# Fitting a helical minibinder to a VapC toxin

An exposed hydrophobic patch bordered by charges poses a two-part problem. A binder has to cover the nonpolar side chains closely enough to displace water, while leaving the neighboring charges either solvated or paired. The site here, mostly helical with some adjoining loops, has this mixed character. It belongs to a type II toxin-antitoxin system VapC family toxin from Terriglobia. Every structure and outcome below reflects how a prediction model sees the interface, and none comes from a laboratory measurement.

Target sequence: MLSGYLLDTHVVLTSVHQSVKLPSAIRAAIERGPNVISVISYWEVMIKSMKGKLDVGDPRIWWPETLLSLSATPLPILPSQVERLHNLPRIHADPFDRLLIAQAIAEKLTLLTWDSEILKYAPDRFSVVH

Starting binder, 77 residues: QLTEEELEDEFLDAFEEFLLNLNEFFNGTTDPEAYEIFFEILEAFSDFADEDDDEERREIFAEILELREEFNERMAQ

The two are predicted to dock like this:
Amino acid sequence: MLSGYLLDTHVVLTSVHQSVKLPSAIRAAIERGPNVISVISYWEVMIKSMKGKLDVGDPRIWWPETLLSLSATPLPILPSQVERLHNLPRIHADPFDRLLIAQAIAEKLTLLTWDSEILKYAPDRFSVVH
Amino acid sequence: QLTEEELEDEFLDAFEEFLLNLNEFFNGTTDPEAYEIFFEILEAFSDFADEDDDEERREIFAEILELREEFNERMAQ
């Protein structure tokens, strides 16, 4: 069975709002699917929108519309995924990025990202397209 | 005072613990203030991640710890 792609938050935002800026490999992956978006990305968008750091309109409307537009299923946060954080090397301090990596490992998803800090993690531990 | 590296270690440990308590939070409470504190804690984690200044990071982490204490007190009720 195809395991699918987990989109990092920046990939989600770019795909919906500035899709011409997507790297070609990531665009091709999103078009193939299946696509998965973490609830942590929804919360990150919600917090930043509330602070005026991100304009997506009402995040509670943005979220289901984004899932639909990307043919994506939401991924909840589970204890089995969180336990994987313990084993990740401490390369950078962005807790949202680190959770996404842990979720990709636990769920055997391929992470879509071009974040240079995420790419420093041991890629042989998880699948990534950038 | 913690070194920058120790501060980041403590911060990441705090985030892991926060996430592990989510099941207890969502399974057990109807307290509106607990939900408000939940998002305040999540916002503080985001603020720490976006902050480059070491002294500001220490203040944000102190805020996270205070909010966590308040959250735990409400969950115990």
């Amino acid at each position: 069975m195809l395991s699918g792609y987990l989109l990092d938050t920046h990939v989600v935002l770019t795909s919906v709002h500035q899709s011409v800026k997507l790297p070609s490999a990531i665009r091709a992956a999103i078009e193939r699917g299946p696509n998965v978006i973490s609830v942590i990305s929804y919360w990150e968008v919600m917090i930043k929108s509330m602070k005026g750091k991100l304009d997506v309109g009402d995040p509670r409307i943005w979220w289901p519309e984004t899932l639909l537009s990307l043919s994506a299923t939401p991924l909840p946060i589970l204890p089995s995924q969180v336990e994987r954080l313990h084993n990740l090397p401490r390369i950078h301090a962005d807790p949202f990025d680190r959770l996404l990596i842990a979720q990709a490992i636990a769920e055997k998803l391929t992470l879509l990202t071009w974040d240079s800090e995420i790419l420093k993690y041991a890629p042989d531990r998880f699948s990534v397209v950038h | 005072q913690l070194t920058e590296e120790e501060l980041e270690d403590e911060f990441l440990d705090a985030f892991e613990e926060f996430l592990l308590n989510l099941n207890e939070f969502f399974n057990g409470t109807t307290d509106p203030e607990a939900y408000e504190i939940f998002f305040e804690i999540l916002e503080a984690f985001s603020d720490f991640a976006d902050e480059d200044d070491d002294e500001e990071r220490r203040e944000i982490f102190a805020e996270i710890l205070e909010l966590r204490e308040e959250f735990n007190e409400r969950m115990a009720q």

In the starting model, binder helix 1 runs across the target's V82, L85, P95 and L99 and reaches the loop bearing R90. Helix 2 lies against the target's W43, I47, F96 and K51. A script chooses the substitutions, always in the binder, and each mutant is compared with the parent, meaning the best design up to that point.

## 1. F15→H/L42→F

This mutant ranks far lower than the parent. In the parent, F15 on helix 1 covers the target's P95 and F96, while L42 on helix 2 sits against the target's W43, I47 and F96. The mutant cannot be placed reliably, so its contacts are unknown. Histidine brings polar nitrogens to a greasy surface, and phenylalanine may crowd the space that leucine fills; either could be responsible.

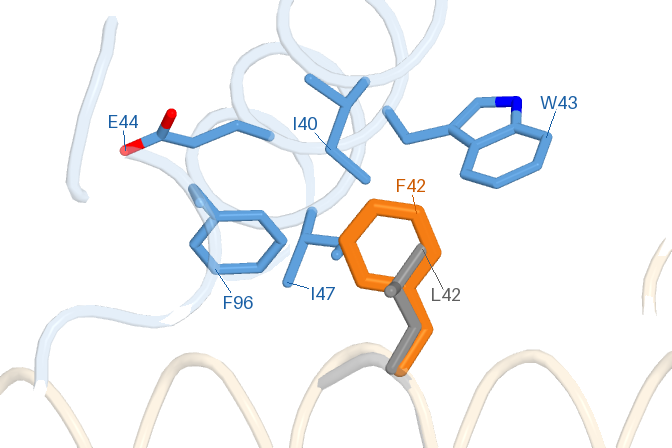
L42→F, superposed on the parent's pose near target W43, I47 and F96, with the old side chain in gray, the new one in orange and target residues in blue. Throughout, dashed lines are the polar contacts of just the one model drawn; only those that persist from model to model count as bonds in the text.

## 2. F15→D/L19→Y

The calculation strongly disfavors this pair and finds no dependable binding arrangement. Binder L19, one helical turn from F15, normally touches the target's I77, V82 and L99. Burying aspartate in place of F15 would strip water from a charge, and tyrosine at 19 asks an aliphatic patch to accept a rigid ring and a hydroxyl. Both are plausible costs.

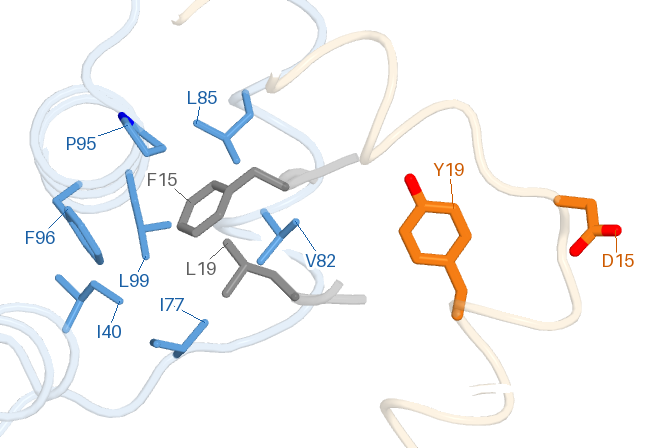
L19→Y and F15→D, overlaid on the parent's pose among target I77, V82, P95, F96 and L99.

## 3. L20→E/E69→Q

The ranking is essentially unchanged, and the parent stays. Binder L20 gives up its contact with the target's P79 and V82, but the new glutamate hydrogen-bonds to target H86, as binder E16 now does too. Position 69, on helix 3, makes no lasting contact in either form. Position 20 thus appears to lie at the rim, where polar bonds can stand in for nonpolar contact.

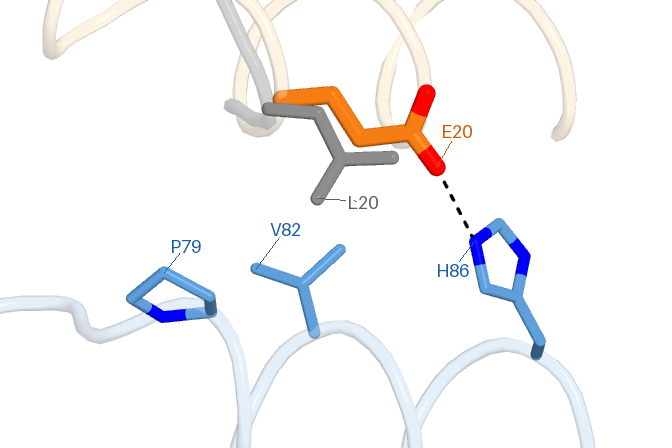
L20→E beside target P79, V82 and H86.

## 4. D9→Y/L19→W

Here the modelled interface deteriorates sharply. On helix 1, Y9 exchanges the salt bridge to target R90 for a backbone hydrogen bond and contact with the same residue. W19 keeps leucine's partners and also reaches the target's I40 and W43.

Nearby, however, binder L12 loses target A93, L20 loses P79, and F15 trades F96 for L85. The large indole may be nudging the helix out of position, although the lost salt bridge could also contribute. Extra contacts at one residue need not help the interface as a whole.

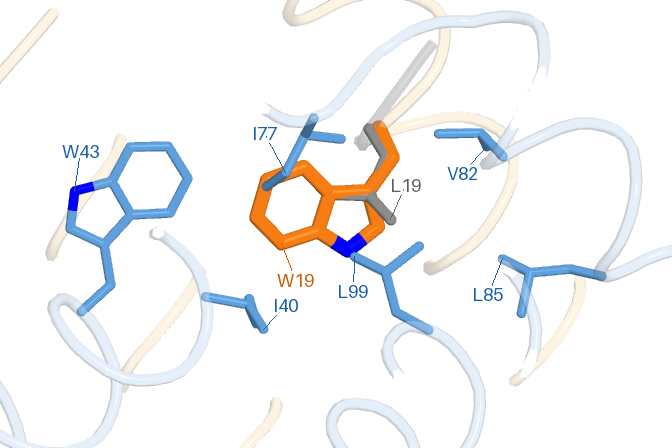
L19→W surrounded by target I40, W43, I77, V82 and L99.

## 5. S46→Y/A49→G

These substitutions are predicted to stabilize the complex, and the mutant becomes the parent. Both lie on helix 2. Where serine touches only target F96, Y46 extends across the target's E44, I47, K48, K51 and F96. Binder E43 also gains a salt bridge to target K51. G49 merely grazes target residues A93 to P95, whereas alanine rested against D94.

Tyrosine suits such a boundary, since its ring can lie along the carbon portions of charged side chains while its hydroxyl tolerates water. It is the likelier source of the gain, but glycine's share is not tested separately.

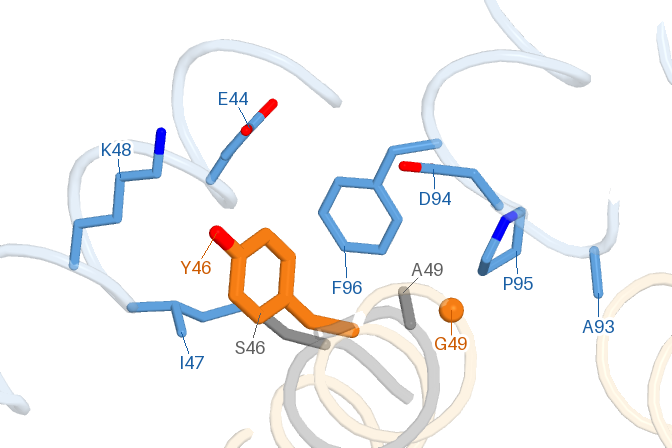
S46→Y and A49→G facing target E44, I47, K48, D94 and F96.

## 6. L19→R/F45→Y

The mutant falls far below the new parent in the ranking, and no trustworthy pose emerges. Binder F45, on helix 2, only brushes target P95, whereas L19 sits among the target's I77, V82 and L99. Arginine's charge would find no partner in those side chains, which makes it the more obvious suspect, though the added hydroxyl at 45 cannot be excluded.

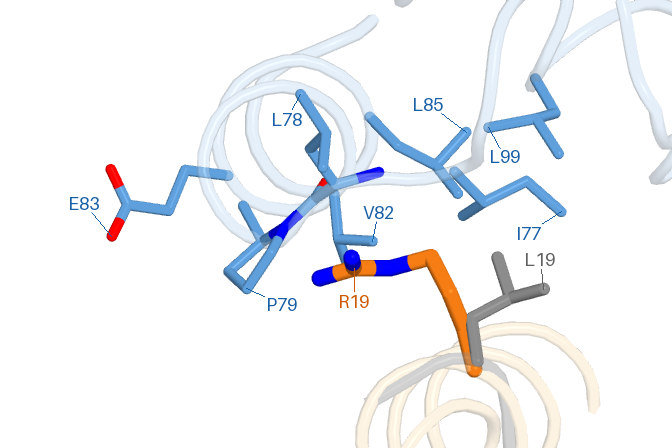
L19→R, superposed on the parent's pose near target I77, V82, L85 and L99.

## 7. F39→N/Y46→F

A large destabilization is predicted. On helix 2, N39 loses the light contact that phenylalanine makes with the target's W43 and M46. F46 still meets the target's E44, K48 and F96 but no longer I47 or K51, and binder L22 slips away from target I77. The hydroxyl may help seat the ring at 46, or the loss of nonpolar bulk at 39 may matter more than its faint contacts suggest.

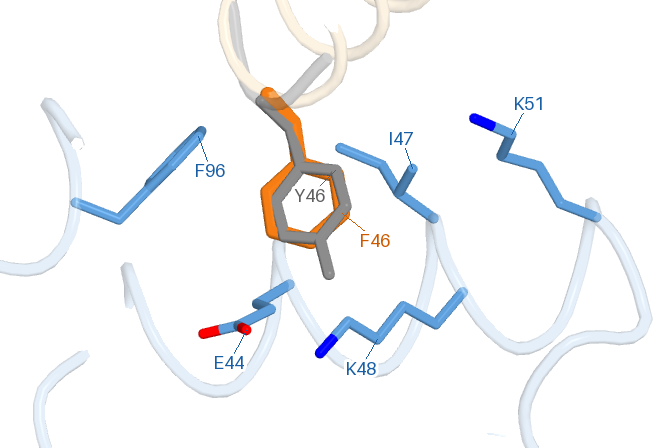
Y46→F among target E44, I47, K48, K51 and F96.

## 8. L12→F/F15→L

Swapping these helix 1 residues is heavily disfavored by the calculation. F12 keeps the target's R90 and R98 and adds A93. L15, however, retains only P95 from the L85, P95 and F96 surface that phenylalanine spans in this parent. Binder E8, L19 and Y46 also lose target A93, I77 and E44, respectively. Hydrophobicity alone seems insufficient, and the ring's reach from position 15 probably matters.

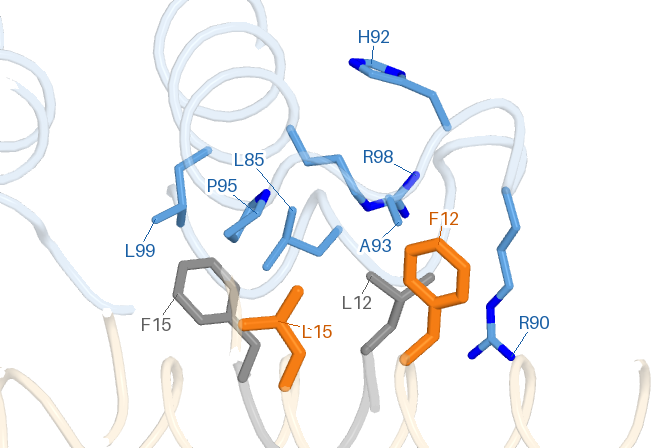
L12→F and F15→L near target L85, R90, A93, P95 and R98.

## 9. Y46→K/R57→M

This mutant ranks lower than the parent. K46 forms salt bridges with the target's E44 and D94 and still touches F96, but gives up I47, K48 and K51. M57 loses arginine's glancing contact with target A93. Binder F39 settles onto target W43, while E8 and L22 lose contacts and binder D50 comes close to the like-charged target D94. Exposed salt bridges compete with water, and these apparently do not repay the loss of the ring's broad coverage.

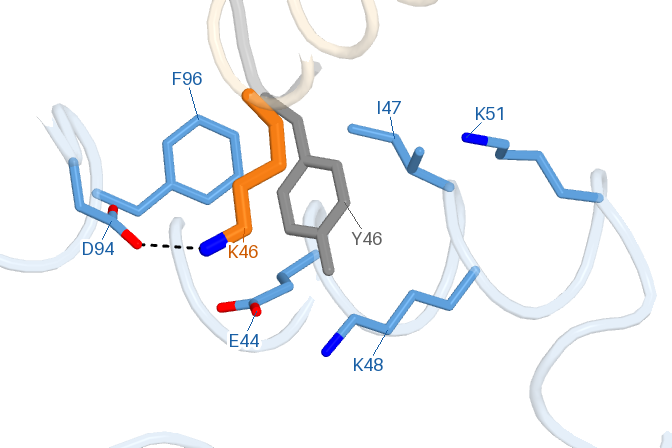
Y46→K with target E44, K48, D94 and F96.

## 10. L19→M/F39→W

The modelled interface improves, and both substitutions are carried forward into a new parent. M19 keeps target V82 and reaches W43 in place of I77 and L99. W39 makes full contact with the target's W43 and M46, which phenylalanine only skims. Binder F15 picks up target L99, although L22 loses I77.

Both helices now press on target W43 from these positions. Flexible methionine may adapt to the patch while the broad indole covers more of it, but their contributions cannot be separated.

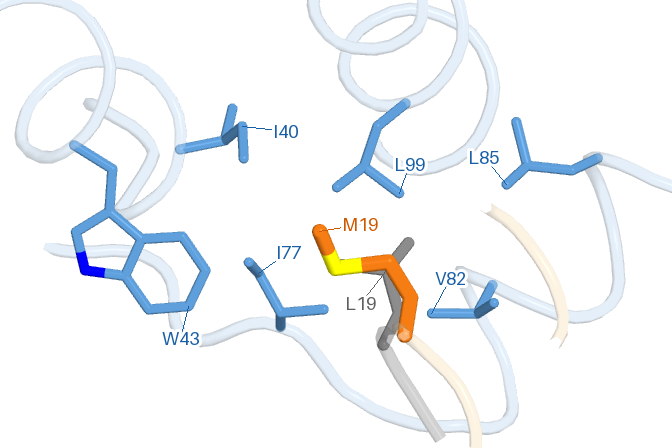
L19→M near target W43, I77, V82 and L99.

## 11. Y46→Q/R57→Y

The calculation disfavors this mutant by a wide margin. Q46 holds the target's I47, K48 and F96 but misses E44 and K51, and Y57 drops the faint contact with target A93. Binder W39 gains target I47, yet L42 loses target F96, and the salt bridges from binder E43 to target K51 and binder D50 to target K53 disappear. D50 again approaches target D94. These wider changes suggest that tyrosine at 46 helps position helix 2.

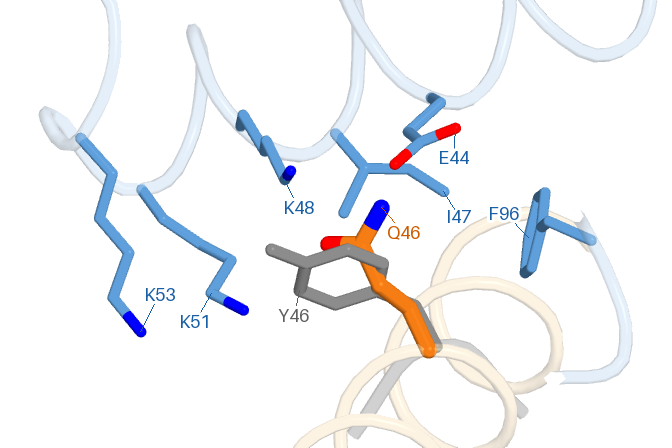
Y46→Q with target E44, I47, K48, K51 and F96.

## 12. F11→Y/F15→L

This pair is predicted to destabilize the complex substantially. On helix 1, Y11 has a weaker hold on target P95 than phenylalanine does. L15 again touches only P95, losing the target's L85 and L99. Binder M19 picks up L99, but E8 and L12 lose target A93, and Y46 loses target E44. The resemblance to mutant 8 points toward the shared F15→L, though it is never tested alone.

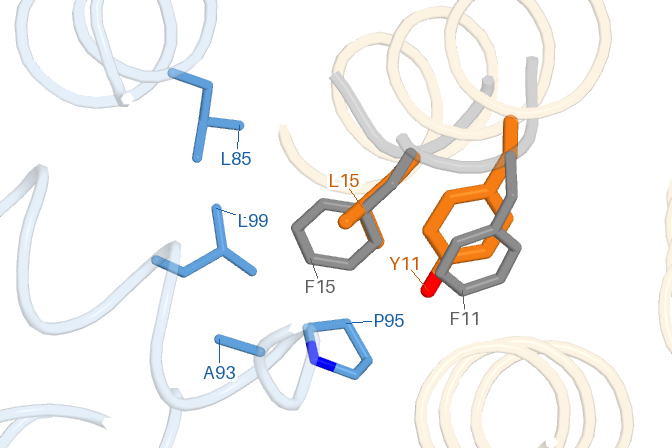
F15→L and F11→Y beside target L85, A93, P95 and L99.

## 13. D9→N/T30→D

The calculation has no real preference here, so the parent is kept. N9 preserves the backbone hydrogen bond to target R90 and replaces the salt bridge with another hydrogen bond. Binder position 30, in a loop, has no consistent target partner before or after. A neutral amide appears adequate at 9.

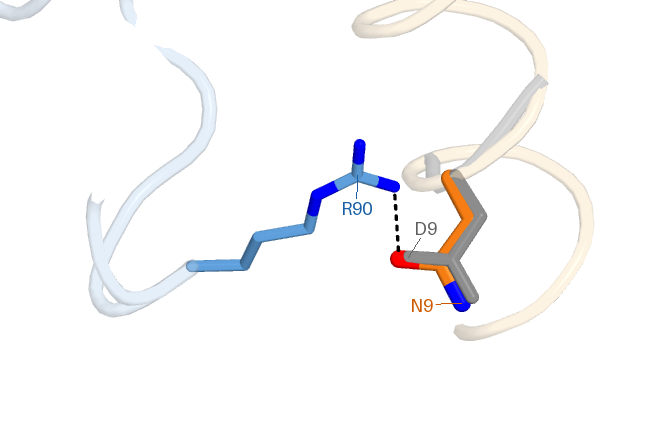
D9→N next to target R90.

## 14. E8→A/D9→N

Mutant and parent rank about equally, and neither substitution is retained. N9 again hydrogen-bonds to target R90, while A8 loses the contact that glutamate makes with target A93. That contact seems dispensable, so its disappearance in mutants 8, 9 and 12 is unlikely by itself to explain their outcomes.

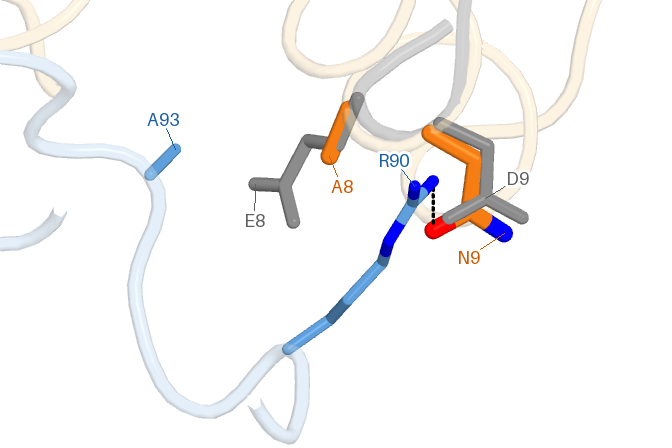
D9→N and E8→A near target R90 and A93.

## 15. E10→R/E17→S

Predicted stability stays about level, leaving the parent in place. Neither helix 1 position engages the target consistently, with the old side chains or the new. Even a charge reversal is tolerated, as expected for a residue that probably faces water.

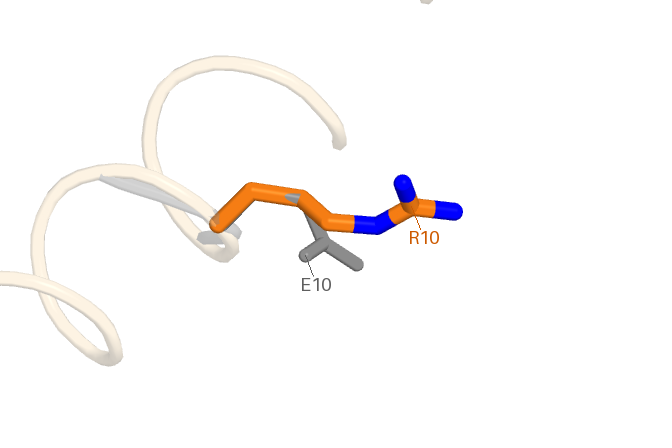
E10→R, with no target residue close enough to be drawn.

## 16. F26→L/L42→H

The modelled interface deteriorates severely, to the point that the binder has no reliable placement. In the parent, F26 at the end of helix 1 touches target W43, and L42 meets the target's W43, I47 and F96. Leucine at 26 offers less surface, while histidine at 42 puts a polar ring into a nonpolar cluster. As in mutant 1, a ring at 42 accompanies the loss of the pose, with a second substitution sharing the suspicion.

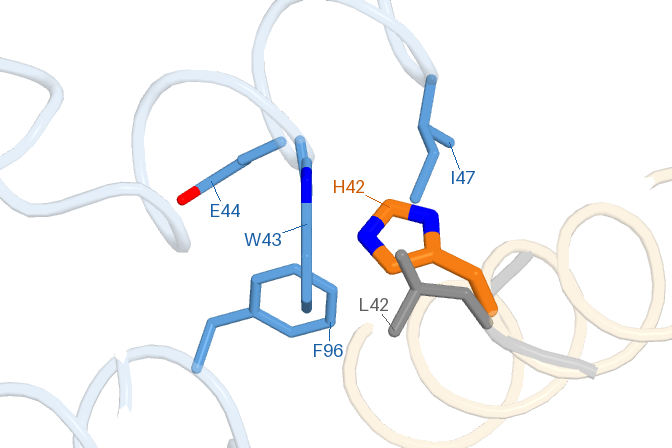
L42→H, overlaid on the parent's pose near target W43, E44, I47 and F96.

## What the target wants from a binder

The best design overall is mutant 10, which carries L19→M/F39→W/S46→Y/A49→G relative to the start. It ranks higher than the starting binder, and its interface is predicted with confidence.

Final binder: QLTEEELEDEFLDAFEEFMLNLNEFFNGTTDPEAYEIFWEILEAFYDFGDEDDDEERREIFAEILELREEFNERMAQ

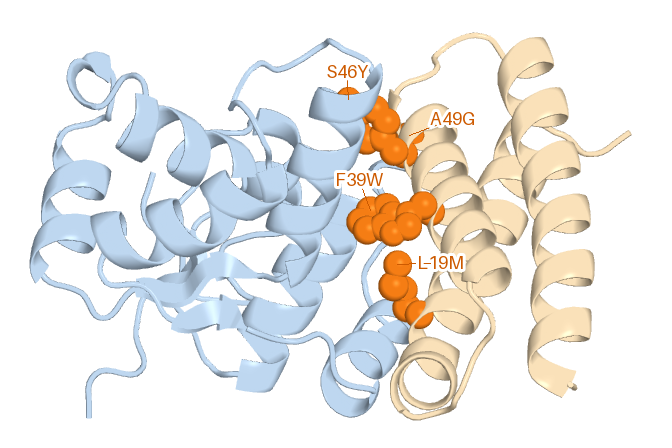
The whole final complex, with the target in pale blue, the binder in pale orange and the side chains that differ from the start as orange spheres.

The predictions favor a nonpolar center with closely matched shapes, although paired substitutions make each assignment an inference. Binder position 15 suits a phenylalanine spanning the target's L85, P95 and L99. Position 19 suits a medium-sized aliphatic chain, methionine or leucine, against target V82. Target W43 is best covered by tryptophan at 39 and leucine at 42, alongside binder M19, L22 and F26. Position 46 favors tyrosine, lying where the target's I47 and F96 meet its charged E44, K48 and K51.

The rim is more forgiving. The final model pairs binder D9 and D13 with target R90, E43 and D47 with target K51, and D50 with target K53. Even so, asparagine serves at 9, alanine at 8 and glutamate at 20, and positions 10, 17, 30 and 69 tolerate the changes tried.

The calculation argues against smaller or polar residues at 15, rings or charge at 19, rings at 42, and giving up tyrosine at 46, even for new salt bridges.